The target is the viral A-type inclusion protein from Pontibacter, or possibly one domain of it.

Target sequence: MKKYLLLLYLPLALLFACNTDATETADVKATLETQVLAIHDTAMEKMGDIIKLRRQLRSLHDTLQTQQADSTDLLVLQQEINSLNKADEEMMQWMRQYEAPDSLQHTEAMTYLQQELVKIERVQTLMDSTIQAAHITAQKYEQPK

Starting minibinder sequence: MDEDFDDDDDEELAETLMQYAEAAVRLRSLKFAERILERLEDYPGGYDEEYERIKKRLKELAA

In silico complex, binder last:
Amino acid sequence: MKKYLLLLYLPLALLFACNTDATETADVKATLETQVLAIHDTAMEKMGDIIKLRRQLRSLHDTLQTQQADSTDLLVLQQEINSLNKADEEMMQWMRQYEAPDSLQHTEAMTYLQQELVKIERVQTLMDSTIQAAHITAQKYEQPK
Amino acid sequence: MDEDFDDDDDEELAETLMQYAEAAVRLRSLKFAERILERLEDYPGGYDEEYERIKKRLKELAA
Repeated sequence: MKKYLLLLYLPLALLFACNTDATETADVKATLETQVLAIHDTAMEKMGDIIKLRRQLRSLHDTLQTQQADSTDLLVLQQEINSLNKADEEMMQWMRQYEAPDSLQHTEAMTYLQQELVKIERVQTLMDSTIQAAHITAQKYEQPK
Repeated sequence: MDEDFDDDDDEELAETLMQYAEAAVRLRSLKFAERILERLEDYPGGYDEEYERIKKRLKELAA
């Protein structure tokens, strides 16, 4: 009978010797990706507002156009509709380019995730400001008189 | 009947979420695809064929 215990013992010991930083680096990467995804999910909840305001502004535009309103009022409404469409497109574009950084080395993954955090925060800010401006414009033209 | 915000708003939102889910699957972003498909379960149907196509594609990519 051959003795194999020494060969099995050496590889096992090497595995335990190098492991001090791996858990901490995995935790930091996972935390940052969770942050990116959370901002995306929060921003996606606002898509309902974009849809409703776009429909409301289109309805106001059609009503004022039928009433032969001044071209300046029609332009303001169309500009807000276009801004809502742009906010929607920016989220879609971000989703098309985002990839989980599973195949990147840790330093590269962290750099990538920081860049994507900045990008998704910009999308969230664009959505928020666009919704606010559209809401103000809708209120302005909902007032008959 | 319905309020000033009717079933047409929900339908348009569902169509938009379907486009996002399809994009996420195409890009192999399974986390986003699953999150978006979960939201779609809360809305009235009319998109069952597209929904099932996206789920099938997601399952193929996860395999």

All structures are computed, and every change in binding reflects how a prediction rates the variant's interface, not a measurement.

The first design, Y20F + A23E + L27I, is predicted to improve binding. Binder F20 gives up the tyrosine's hydrogen bonds to target D88 but stays against M44, M47, M91, M92 and M95, a greasy patch suited to a nonpolar ring. Binder E23 reaches target M95 and R96, while I27 trades R96 for L37 and Y98. The pose shifts, and binder R26 now hydrogen-bonds to the backbone of target M95, R96 and Y98. No single mutation can be credited, and all three enter the parent sequence.

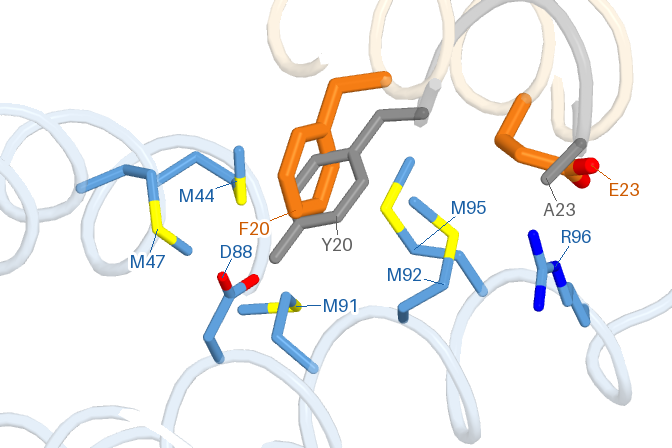
Y20F and A23E near target M44, M47, D88, M92, M95 and R96, with old side chains in gray, new ones in orange and target residues in blue. These views use one predicted model apiece and draw its polar contacts as dashes; the text follows the consensus of the predictions, so the two can differ.

L13E + R28I is strongly disfavored by the calculation and yields no reliable pose. In the parent, binder L13 rests on target I51 and R28 forms a salt bridge with target D102. Placing a charge against a hydrocarbon and removing an ion pair could each be costly.

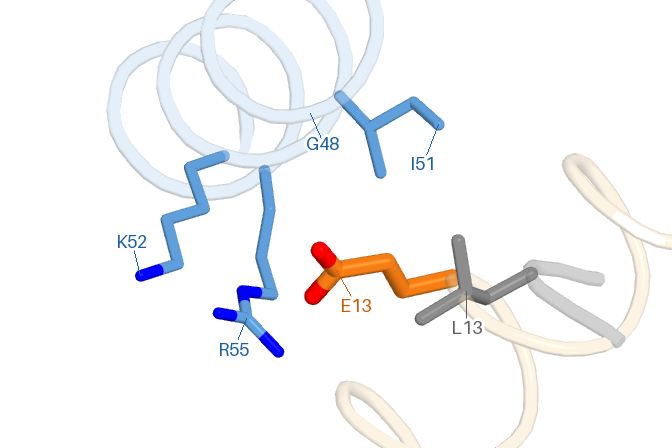
L13E with target G48, I51, K52 and R55.

R26K + R28Q is inferior by the score. Binder K26 does not keep arginine's hydrogen bonds to the target backbone, neutral Q28 loses target D102, and the pose moves. Lysine preserves the charge but lacks the broad guanidinium group that can serve several carbonyls at once, which may matter here.

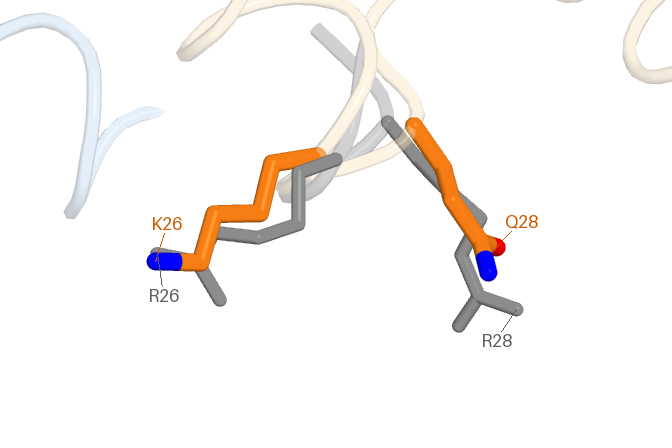
R26K and R28Q, with the old binder laid onto the new pose and no target residue near enough to draw.

F20M + R35E is predicted to impair binding severely, and the binder cannot be placed with confidence. A flexible chain replaces the ring on the target's methionine patch. Binder R35 only grazes target E45, but a glutamate there would plausibly be repelled by that acidic surface.

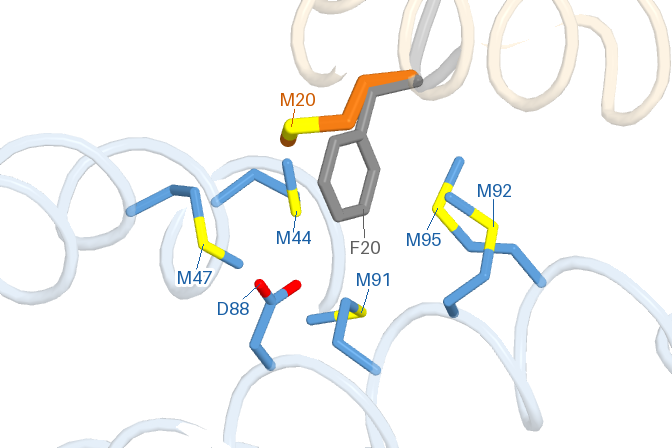
F20M, laid onto the parent's pose, with target M44, M47, D88, M91, M92 and M95.

The calculation disfavors R26I + R28M, whose pose is uncertain. Neither nonpolar side chain can reproduce what the binder's arginines supply: hydrogen bonds to the target backbone and a salt bridge to target D102. The parent sequence stands.

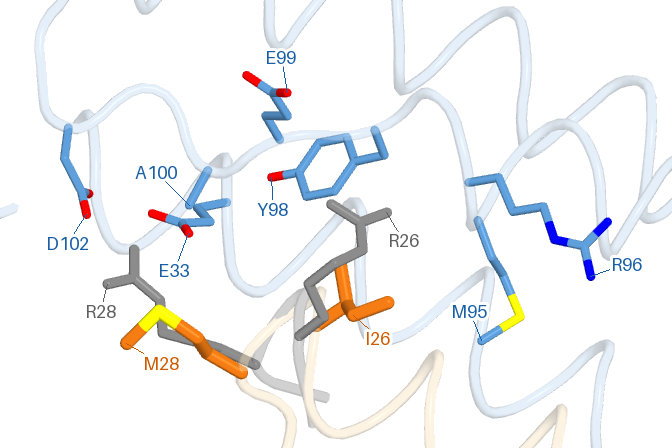
R26I and R28M, laid onto the parent's pose, with target M95, R96, Y98 and D102.

E23K + A24Y + R28T is far inferior by the score, with no dependable pose. Binder position 23 turns positive beside target R96, a bulky ring replaces an alanine that just brushes target M95, and the partner of target D102 is removed. Their separate effects are unresolved.

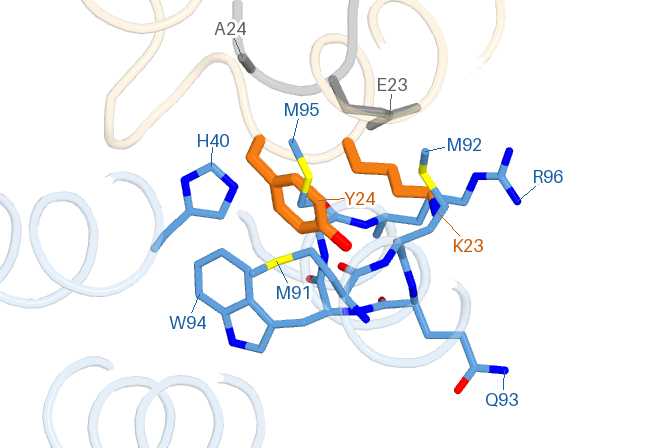
E23K and A24Y, laid onto the parent's pose, with target H40, W94, M95 and R96.

M1D + T16R is favored by the calculation. Binder T16 has no stable contact, whereas R16 lies against target I51 and M92 and forms salt bridges with D88 and E89. Arginine suits a site where nonpolar surface borders acids. Binder E23 also gains a salt bridge to target R96. Since binder position 1 stays clear of the target, R16 is the likelier cause, and both mutations join the parent sequence.

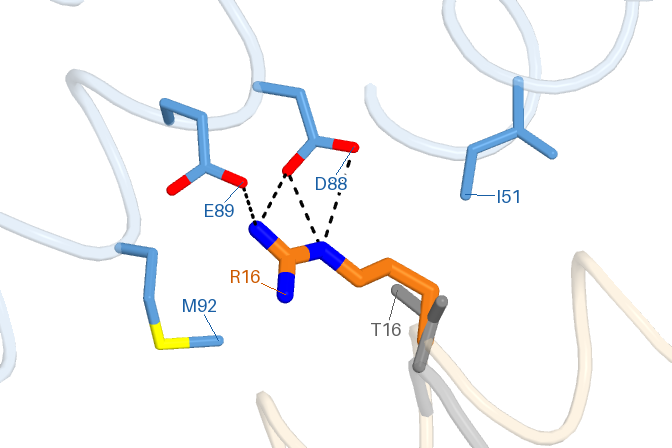
T16R with target I51, D88, E89 and M92.

L13F + I27L + R35V is predicted to be harmful. Binder F13 adds target G48 to its contact with I51, but L27 keeps only M95 where isoleucine also reached W94 and Y98. Binder V35 touches target D41 and cannot pair with E45 as arginine did, and the R28 bridge to target D102 disappears too. These losses apparently outweigh the added packing.

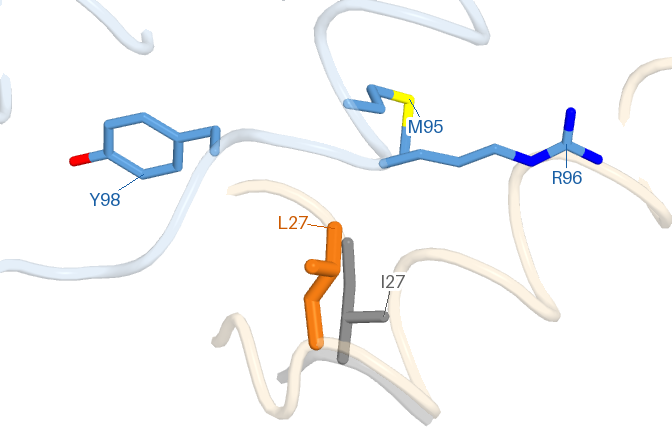
I27L, with the old binder laid onto the new pose, beside target M95, R96 and Y98.

F20V + E23K leaves the score essentially unchanged. The smaller binder V20 retains target M44, M92 and M95 but loses M47 and M91. Binder K23 gives up the bridge to target R96 and lies along M92 and M95, while I27 gains L37 and H40. Neither the ring nor the acid seems indispensable, and the parent sequence is kept.

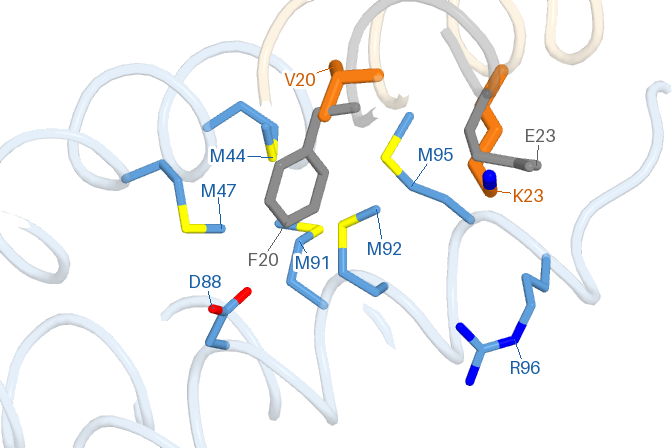
F20V and E23K with target M44, M47, M91, M92, M95 and R96.

R16K + F20Y + E23Q is predicted to be harmless, though no advance. Binder K16 holds target I51 and D88 but releases E89 and M92. Binder Y20 regains a hydrogen bond to target D88 while covering fewer methionines, and Q23 still rests on M95 and R96. These conservative exchanges preserve much of the chemistry, but are not carried forward.

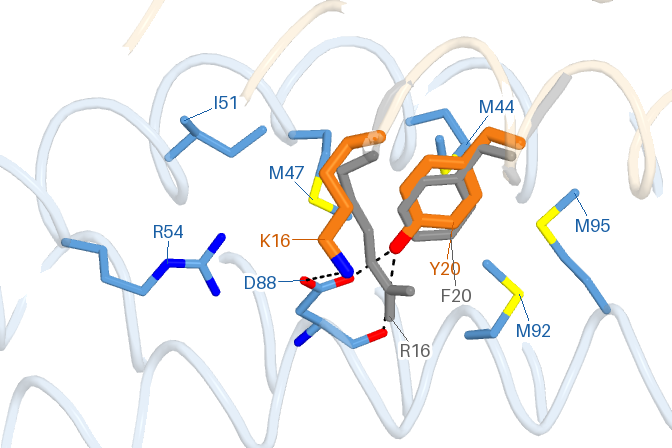
F20Y and R16K with target M44, M47, I51, D88, M92 and M95.

The calculation rates D9E + E23L about level with the parent, which is retained. Binder E9 still touches target R55 but without aspartate's salt bridge, and L23 lies on target M92, M95 and R96. Packing, more than charge, appears to be the job of binder position 23.

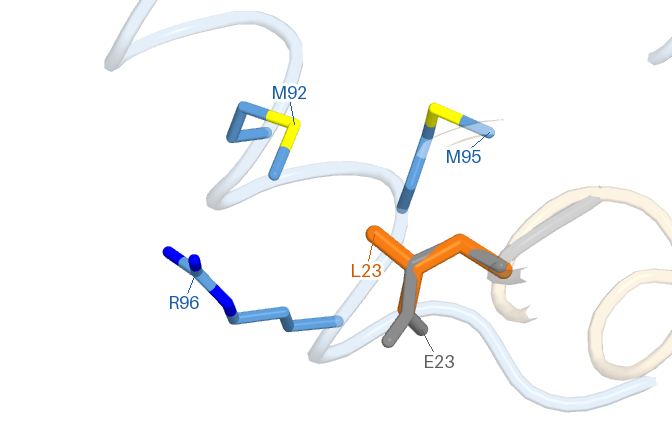
E23L with target M92, M95 and R96.

R16M + F20L + R26S is predicted to impair binding greatly. Binder M16 keeps target I51 but loses D88 and E89, and S26 no longer reaches the target backbone. Binder L20 covers the same methionines as the tolerated valine, so suspicion falls mainly on the lost arginines.

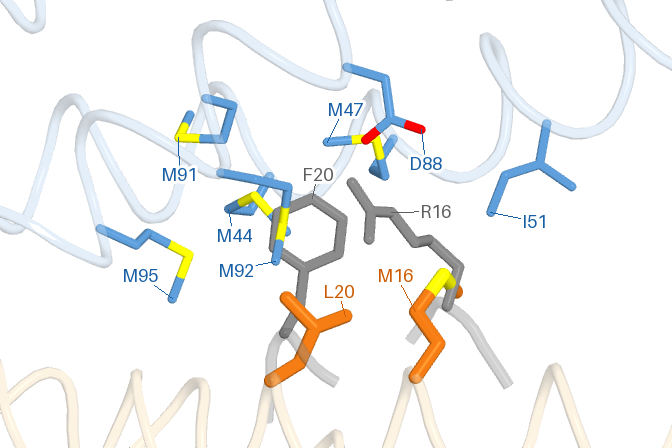
F20L and R16M with target M44, M47, I51, D88, M92 and M95.

F32V + Y51W is far superior by the score and becomes the parent sequence. Binder V32 meets target H40, D41 and M44 just as phenylalanine did, and binder position 51 has no lasting target contact in either form. Elsewhere, binder D9 gains a backbone hydrogen bond to target R55, L17 reaches target I51, and R35 settles against target E45. The smaller valine may allow closer seating, but the mutated residues' own contacts do not explain so large a gain.

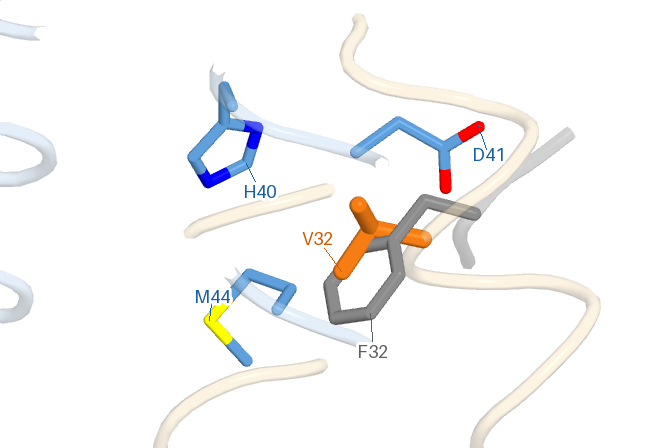
F32V with target H40, D41 and M44.

D4G + I54L makes no appreciable difference to predicted binding and is not adopted. Binder G4 only skims target K52, and binder position 54, in the third helix, remains off the interface, consistent with the flat result.

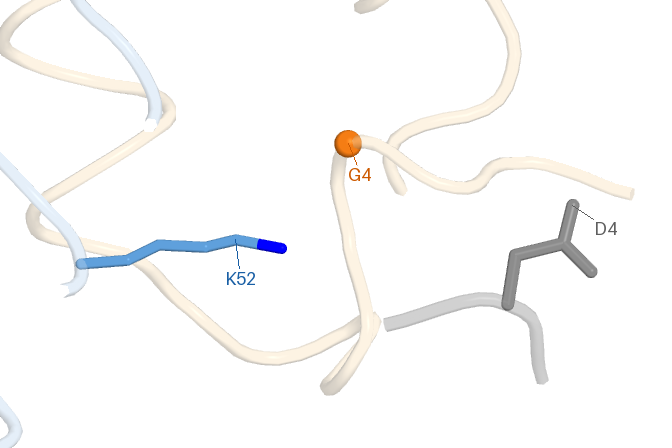
D4G, with the old binder laid onto the new pose, beside target K52.

D4G + V25I is disfavored by the calculation. Neither binder position engages the target firmly, although target D41 loses its salt bridge to binder R35 and gains a hydrogen bond from S29. Because D4G was tolerated alongside I54L, an indirect effect of the larger I25 is possible, but the contacts leave the cause unclear.

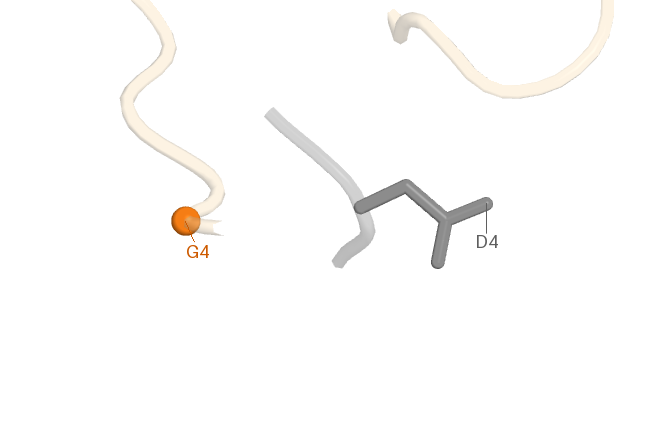
D4G, with the old binder laid onto the new pose and no target residue within drawing distance.

R28I + S29H + R35K is predicted to be very harmful, and no trustworthy pose emerges. The mutations remove the binder's bridge to target D102, replace the small serine that hydrogen-bonds to target H40, and alter the arginine spanning target D41 and E45. Any of these could unsettle the loop and second helix.

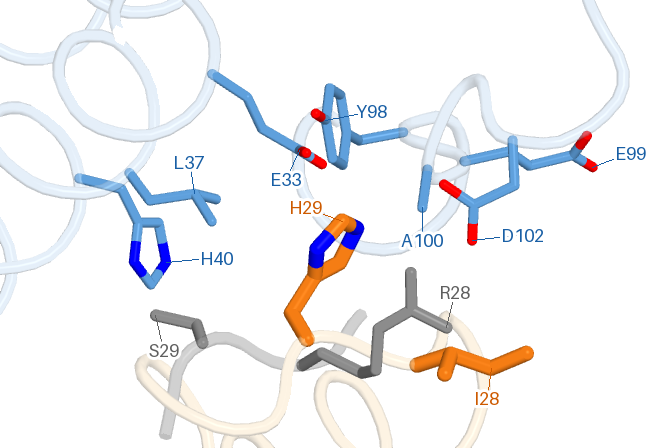
S29H and R28I with target E33, L37, H40, Y98 and D102.

F20Y + E23H + A24Y is markedly inferior by the score. The pose shifts: binder Y20 leaves most of the methionine patch for target H40 and D41, Y24 also hydrogen-bonds to D41, and H23 moves from R96 toward Y98. Binder R16 loses target I51, and E12 its bridge to R58. Tyrosine at binder position 20 was tolerated earlier, so crowding by Y24 is a plausible, though unisolated, cause.

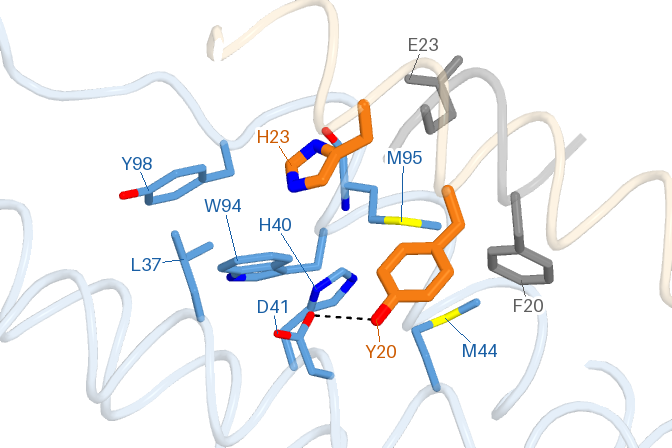
F20Y and E23H with target H40, D41, M44, M95 and Y98.

D4G + R28G is predicted to impair binding. Binder G4 makes no steady contact, and G28 exchanges the salt bridge to target D102 for a glancing touch on L37. Binder R35 also loses its bridge to target D41. Every design that replaces R28 fares worse, which suggests that it matters, although it never changes alone.

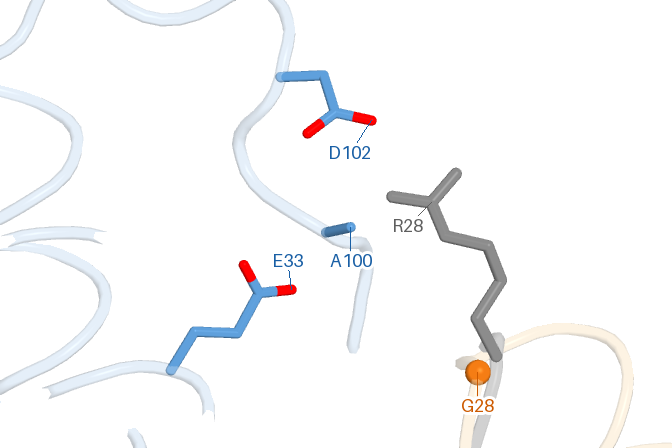
R28G with target E33, A100 and D102.

D9E + Y47F scores about the same as the parent and is not kept. Binder E9 loses aspartate's contacts with target R55, and binder position 47 stays away from the target. The R55 interaction thus appears dispensable.

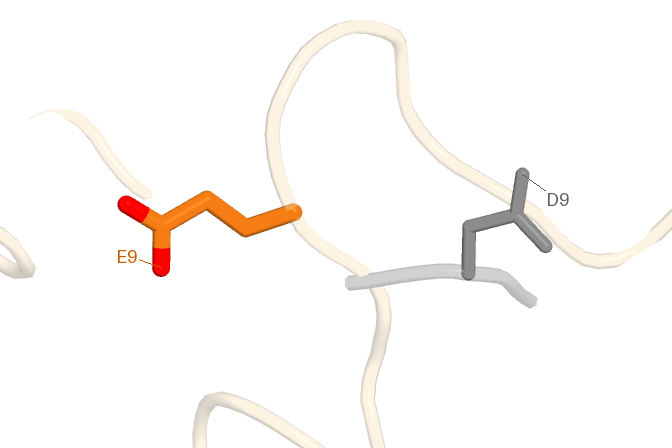
D9E, with the old binder laid onto the new pose and no target residue close enough to show.

The best design carries M1D + T16R + Y20F + A23E + L27I + F32V + Y51W. It is far superior to the starting sequence by the score, and its interface is modelled with confidence.

Final sequence: DDEDFDDDDDEELAERLMQFAEEAVRIRSLKVAERILERLEDYPGGYDEEWERIKKRLKELAA

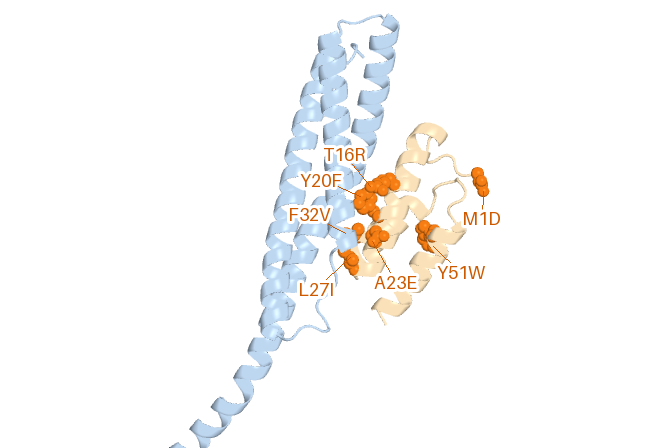
The final complex, with the target in pale blue, the binder in pale orange and side chains that differ from the start as orange spheres.

The predictions favor a nonpolar center bordered by well-placed positive charges. Binder F20 covers target M44, M47, M91, M92 and M95, although valine and tyrosine are tolerated in some combinations. Binder L13 and L17 cover target I51, I27 meets M95 and Y98, and the compact V32 fits against H40, D41 and M44. Binder position 23 accepts varied side chains that can lie along target M95.

Around this center, the calculations favor a long basic residue at binder position 16 for target D88 and E89, and arginines at 26 for the backbone of M95 and R96, at 28 for D102, and at 35 for D41 and E45. Binder E12 pairs with target R54 and R58, and S29 hydrogen-bonds to H40. The changes to avoid are removing those basic groups, adding an acid at binder position 13 or 35, and placing a bulky ring at 24, with the caution that each was examined only alongside other mutations.